# Mutations in a nanobody designed against a DUF2188 protein

The target is a DUF2188 domain-containing protein from Enterobacterales.

Target sequence: MFNENFLPPDPDNPGWVIAWGVVKSEKWDLAGVYGNQEDANAKAEEMGDDYQVHFGSHKLGTKDFIWND

Starting nanobody (VHH) binder, numbered sequentially along the chain: QVQLQESGGGLVQAGESLRLSCAASGGTSSLKTMGWFRQAPGKEREFVASIFKKDGSTYAMDFVKGRFTISRDNSKNTLYLQMNSLKPEDTAVYYCAAARRGLGTKSAEPFNYWGQGTQVTVSS

Computed backbone of the complex, before any changes:
Amino acid sequence: MFNENFLPPDPDNPGWVIAWGVVKSEKWDLAGVYGNQEDANAKAEEMGDDYQVHFGSHKLGTKDFIWND
Amino acid sequence: QVQLQESGGGLVQAGESLRLSCAASGGTSSLKTMGWFRQAPGKEREFVASIFKKDGSTYAMDFVKGRFTISRDNSKNTLYLQMNSLKPEDTAVYYCAAARRGLGTKSAEPFNYWGQGTQVTVSS
Repeated sequence: MFNENFLPPDPDNPGWVIAWGVVKSEKWDLAGVYGNQEDANAKAEEMGDDYQVHFGSHKLGTKDFIWND
Repeated sequence: QVQLQESGGGLVQAGESLRLSCAASGGTSSLKTMGWFRQAPGKEREFVASIFKKDGSTYAMDFVKGRFTISRDNSKNTLYLQMNSLKPEDTAVYYCAAARRGLGTKSAEPFNYWGQGTQVTVSS
């Protein structure tokens, strides 16, 4: 699983945490969640051009991620 | 307000196809994710598939891959679910749903808007 236990709780969604997510929207995949943008960017470069970084909320114990933009 | 209206459900035989439609109206420019859920009698509502408005990327459950295709007509604000090779276990009420956020989730709770549902019945 992701190293998600130290991420700040999302006050609007119990059981979710605020994170930078590395996501592939085509055939959905969540490659990682991070507490800062630099780490997420590094992971996205590792995963390739199909992955993008979004700031949003992640449901603990899952591969779920939601974002505003 | 955003309103969603499903159509295209009905009674079909196993192995046949149906195409569901969901017409979206009222404030639809704010929507980022649309999708389909289904609920069979006595079961929990189940995620089927979703599509991102921005780039048309899709997220679908493995149990429907190869048989169901989600798509969207950008010019008409209409969501489709093409259902091929239908089986009796696909019998359910199918719901159209939409959200103002990008949703990579099987959960129903982040979806803001829901249609009233359309019945799909597949007989053997």

All structures and binding effects described here are computed predictions, not measurements.

Round 1. The T105H variant likely engages the target less well than the starting design. The mutation replaces a small hydroxyl side chain in the binder's CDR3 with an imidazole ring. Neither design is placed reliably on the target, so contacts cannot explain the decline. The starting design remains the template, meaning the best design so far, on which each mutation is made.

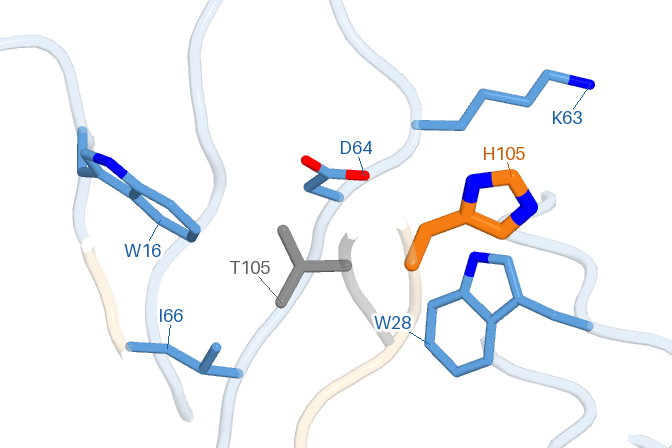
T105H, with the old side chain in gray, the new one in orange, and target Trp16, Trp28, Lys63, Asp64 and Ile66 in blue. These views use one predicted model apiece and draw its polar contacts as dashes; a bond that most other predictions lack is treated as absent in the text.

Round 2. F52Y weakens predicted affinity for the target. It adds a hydroxyl to an aromatic ring in CDR2, but the binding geometry is uncertain with either residue, which leaves the cause open. The binder keeps Phe52.

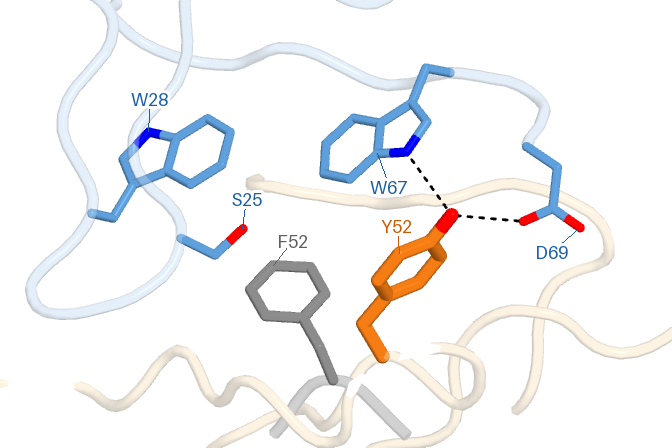
F52Y with target Ser25, Trp28, Trp67 and Asp69.

Round 3. With R101K, the nanobody is predicted to bind about as well as before. This CDR3 exchange preserves the positive charge, and the binder still has no well-defined position on the target. The template is unchanged.

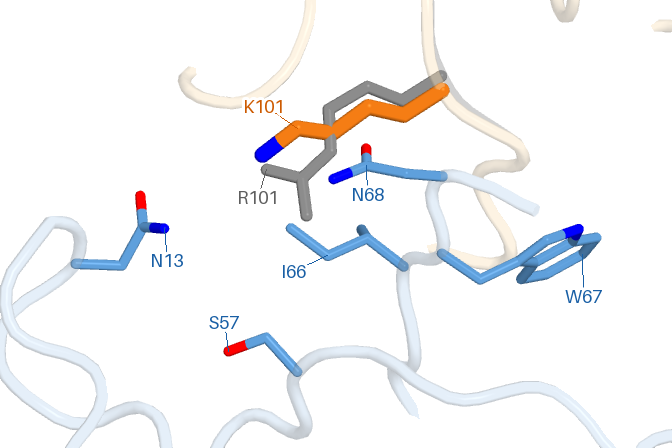
R101K with target Asn13, Ser57, Ile66, Trp67 and Asn68.

Round 4. The effect of S107D is a large boost in predicted binding. The complex, unresolved with serine at this CDR3 position, now takes a definite arrangement in which binder Asp107 forms a salt bridge with target Lys59. That pairing probably anchors the loop well enough to outweigh the like charge of nearby target Asp64. The variant becomes the template.

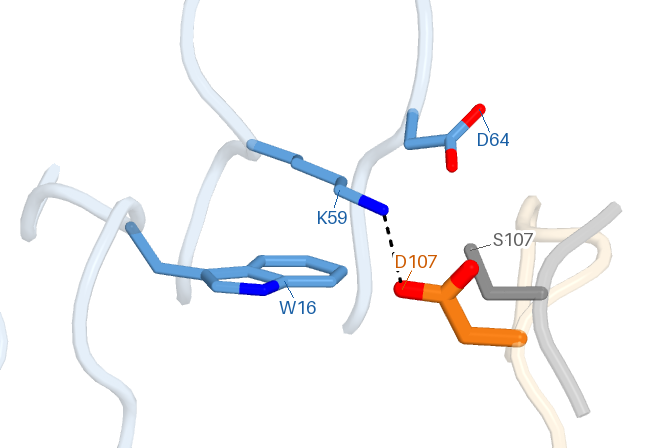
S107D with target Trp16, Lys59 and Asp64.

Round 5. With T105Y, modelled binding deteriorates sharply relative to the template. Binder Thr105 hydrogen-bonds to target Asp64 and rests against Asp64 and Ile66, whereas the tyrosine variant has no dependable placement. Histidine also fares poorly here, which suggests that a bulky ring cannot reproduce the close fit of threonine. Thr105 is retained.

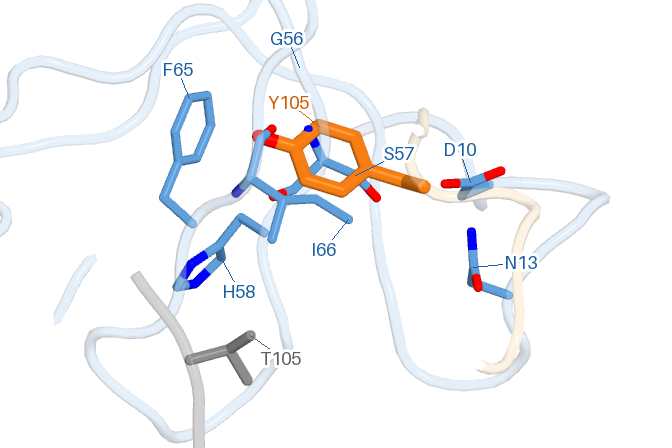
T105Y overlaid on the template's pose, with target residues including Asn13, His58, Phe65 and Ile66.

Round 6. For G104S, binding is expected to fall steeply. Gly104 in the binder's CDR3 makes a main-chain hydrogen bond with the backbone of Phe65, on a target strand. With serine, the complex is no longer well defined. A polar hydroxyl may be poorly suited to the surroundings of that aromatic residue. The mutation is dropped.

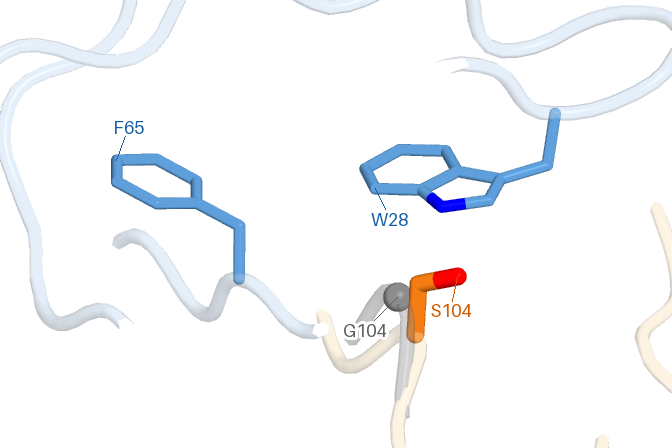
G104S with target Trp28 and Phe65.

Round 7. The F52I variant's engagement with the target likely fades greatly. In the template, binder Phe52 lies against target Ser25, Trp28 and Trp67, while isoleucine leaves the binding mode unresolved. Hydrophobicity alone seems insufficient, perhaps because a branched chain cannot match a flat ring against the tryptophans. Phe52 stays.

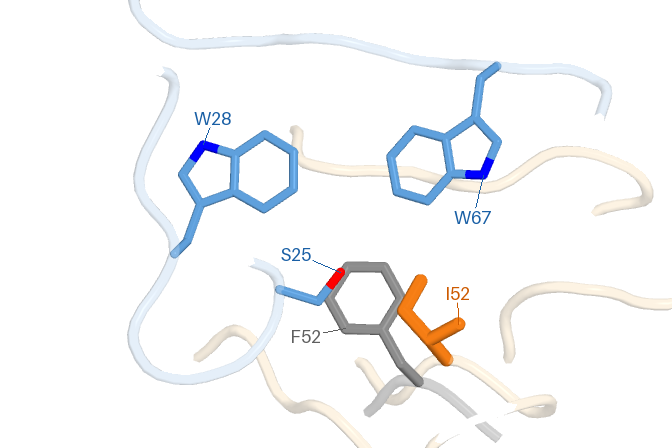
F52I with target Ser25, Trp28 and Trp67.

Round 8. D107V severely weakens computed affinity. Valine removes the carboxylate that pairs with target Lys59, and the binder loses its defined position. As with the original serine, a small neutral side chain appears to offer too little to hold this part of CDR3 on the target. The template keeps Asp107.

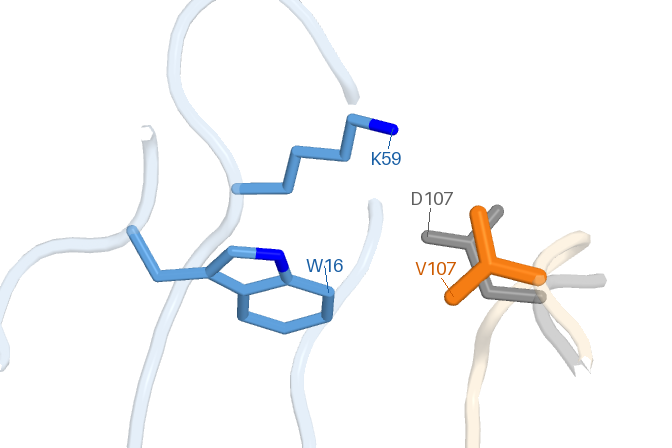
D107V with target Trp16 and Lys59.

Round 9. With L103N, the nanobody ends up binding far worse in the prediction. Leu103 in its CDR3 makes a nonpolar contact with target Ile66, and no reliable complex emerges with asparagine. The polar amide is presumably a poor partner for that hydrocarbon side chain. The mutation is not carried forward.

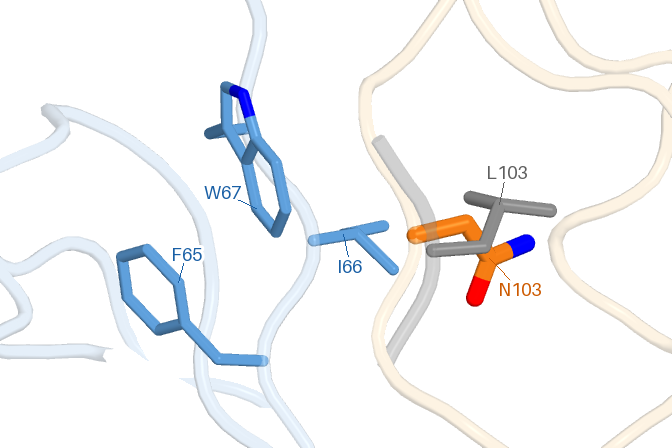
L103N with target Phe65, Ile66 and Trp67.

Round 10. The effect of G102Y is to boost predicted binding substantially. Gly102 in the binder's CDR3 offers only a backbone hydrogen bond with target Trp67. Tyr102 preserves it, adds packing against target Trp67 and Asp69, and hydrogen-bonds to Asp69, probably benefiting from a broad ring with a polar tip. Elsewhere, binder Lys32 gains a hydrogen bond to target Asn68, and the backbone of binder Thr58 bonds to target Glu26 and the Lys27 backbone. Binder Asp55 loses its hydrogen bond to target Ser25. S107D/G102Y becomes the template.

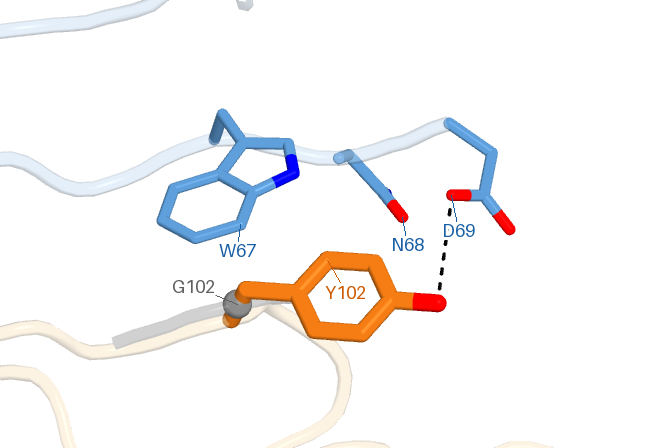
G102Y with target Trp67, Asn68 and Asp69.

Round 11. With L103K, computed binding deteriorates greatly relative to the template. The contact between binder Leu103 and target Ile66 gives way to an uncertain placement. Lysine has a long aliphatic stem, but its charged end is probably unwelcome at this nonpolar contact. Leu103 is retained.

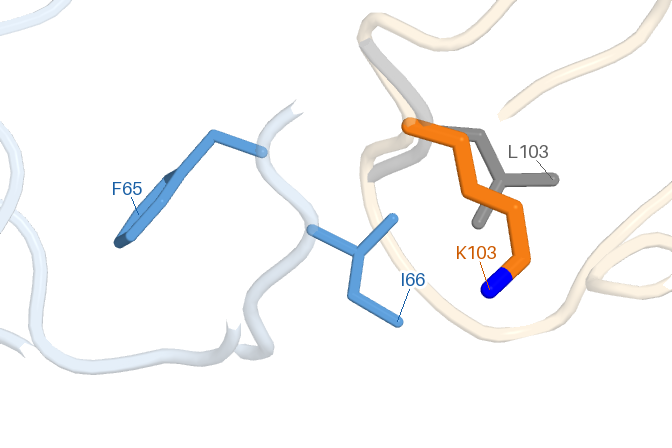
L103K with target Phe65 and Ile66.

Round 12. For D107W, binding is expected to fall. Binder Trp107 leans on target Lys59 and hydrogen-bonds to target Asp64, but the salt bridge is gone. Also lost are the backbone bond between binder Thr58 and target Lys27 and the contact of binder Pro110 with target Ile66. The indole's new interactions may explain why the complex stays defined, unlike with valine, though they seem only a partial substitute for charge pairing. Asp107 stays.

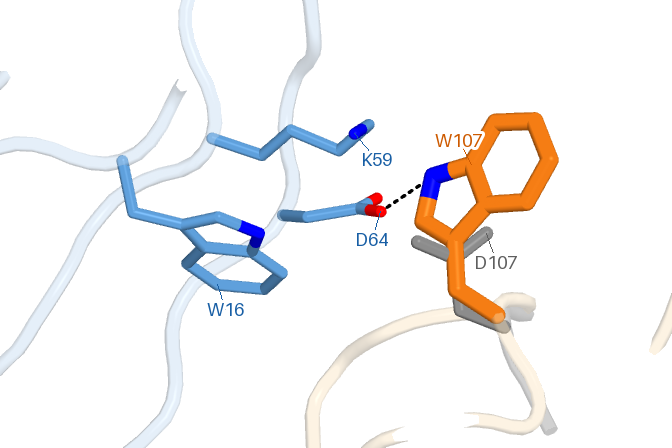
D107W with target Trp16, Lys59 and Asp64.

Round 13. The L103E variant's engagement with the target likely fades sharply. A carboxylate replaces the leucine side chain that meets target Ile66, and the binder can no longer be positioned with confidence. Neutral polar, positive and negative replacements all fare badly here, pointing to a need for hydrophobic character. The template is unchanged.

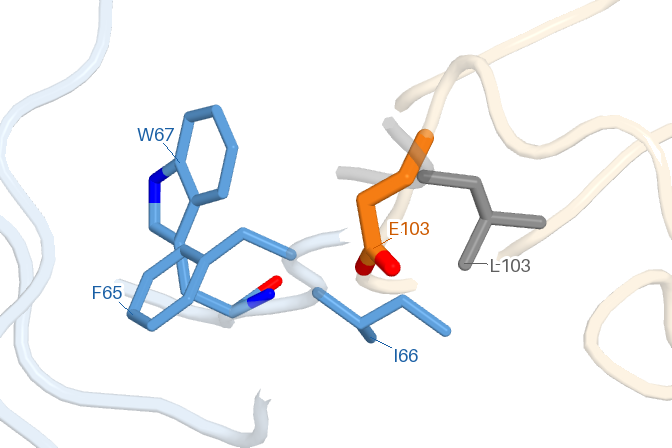
L103E overlaid on the template's pose, with target Phe65, Ile66 and Trp67.

Round 14. R100G leaves predicted affinity about as it is. With either residue, this CDR3 position only grazes target Asn68, so the arginine probably contributes little. Binder Asp107 gains packing against target Lys59, while binder Thr58 loses its backbone bonds to target Glu26 and Lys27, and binder Arg101 loses contact with target Ile66. These shifts have no clear net effect, and the template keeps Arg100.

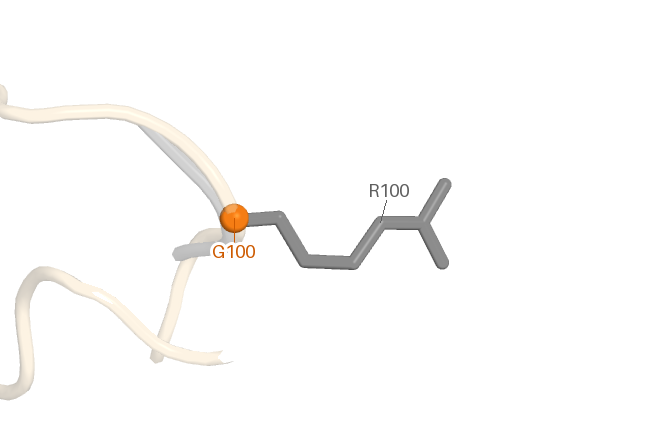
R100G, with no target residue near enough to be drawn.

Round 15. With Y102E, the nanobody is predicted to end up binding worse. Binder Glu102 retains the backbone bond and packing with target Trp67 but gives up the tyrosine's interactions with target Asp69, which a carboxylate may repel. Binder Thr58 loses its bonds to target Glu26 and Lys27, and binder Pro110 leaves target Ile66, although binder Asp107 gains packing against target Lys59. Tyr102 is retained.

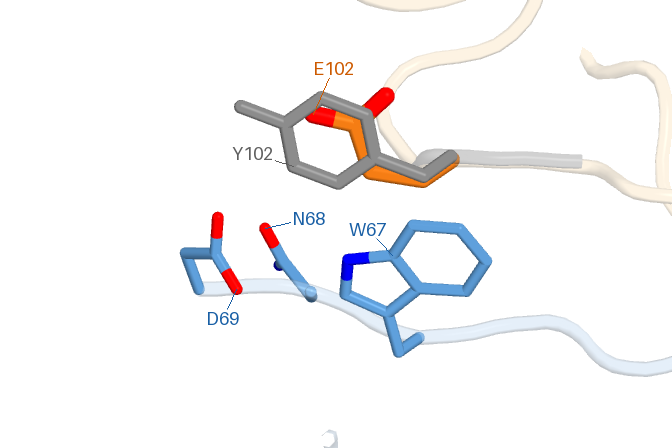
Y102E with target Trp67, Asn68 and Asp69.

Round 16. The effect of G104M is to boost modelled binding. Binder Met104 keeps the backbone bond with target Phe65 and extends among target Val23, Trp28, Leu30, Phe65 and Trp67. It appears to fill a hydrophobic pocket that glycine leaves vacant, which would also fit the poor result with serine. Binder Phe47, in the framework, gains contact with target Trp28 as binder Phe52 loses it. Binder Tyr59 now meets target Lys27, and binder Tyr102 meets target Asn68. S107D/G102Y/G104M becomes the template.

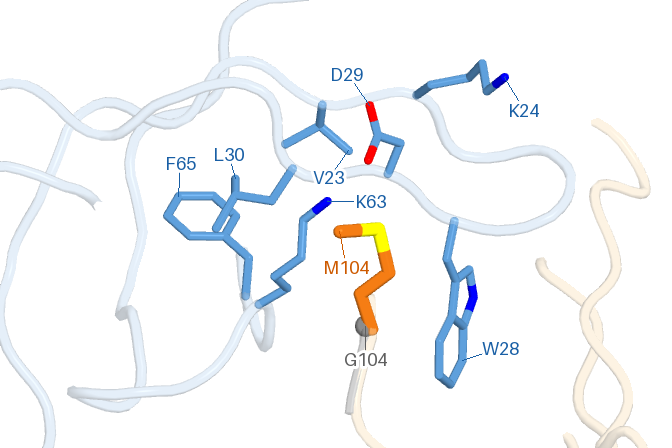
G104M with target residues including Val23, Trp28, Leu30 and Phe65.

Round 17. With T58S, predicted binding persists essentially unchanged relative to the template. This CDR2 residue hydrogen-bonds to target Glu26 and Lys27 through its backbone, and serine does the same. The threonine methyl group therefore seems dispensable, but removing it brings no clear gain and Thr58 stays.

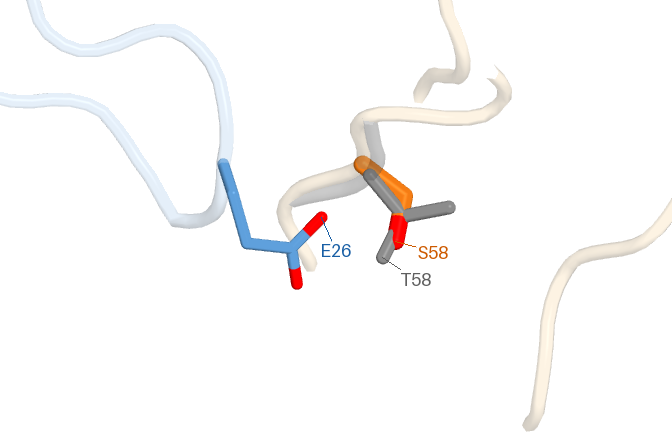
T58S with target Glu26.

Round 18. For M104V, binding is expected to fall. Binder Val104 keeps the backbone bond with target Phe65 and still touches Trp28 and Trp67, but packing against target Val23, Leu30 and Phe65 is lost. Valine is nonpolar, yet probably too short to fill the pocket as the flexible methionine does. Met104 is retained.

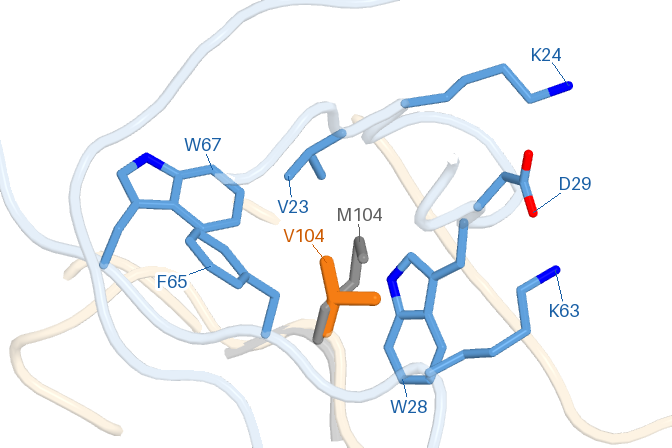
M104V with target residues including Val23, Trp28, Phe65 and Trp67.

The best design overall is S107D/G102Y/G104M, which has a confidently modelled interface and is predicted to bind far better than the starting nanobody.

Final sequence: QVQLQESGGGLVQAGESLRLSCAASGGTSSLKTMGWFRQAPGKEREFVASIFKKDGSTYAMDFVKGRFTISRDNSKNTLYLQMNSLKPEDTAVYYCAAARRYLMTKDAEPFNYWGQGTQVTVSS

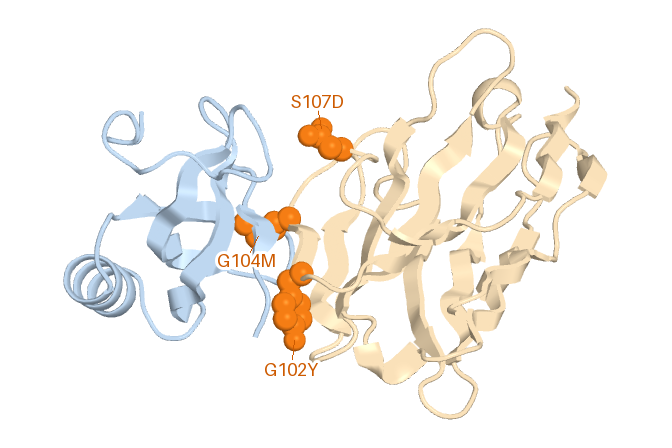
The whole final complex, with the target in pale blue, the binder in pale orange and the side chains that differ from the start as orange spheres.

The predictions favor a binder whose CDR3 runs along the target strand from Phe65 to Trp67, pairing with its backbone through binder positions 102 and 104. Position 104 does best with a long hydrophobic side chain, methionine, that reaches the pocket lined by target Val23, Trp28, Leu30, Phe65 and Trp67. Position 102 favors tyrosine, which lies against target Trp67 and hydrogen-bonds to Asp69. Binder position 103 favors nonpolar leucine against target Ile66, position 105 a compact threonine beside target Asp64, and position 107 an aspartate opposite target Lys59.

In CDR2, the predictions favor the aromatic Phe52 against target Ser25 and Trp67, supported by backbone hydrogen bonds from binder position 58, where threonine and serine serve about equally. Binder position 100, at the edge of the interface, tolerates losing its side chain. The changes to avoid, on the same computed evidence, are polar or charged residues at 103, polar or short side chains at 104, bulky rings at 105, glutamate or glycine at 102, isoleucine or tyrosine at 52, and loss of the negative charge at 107.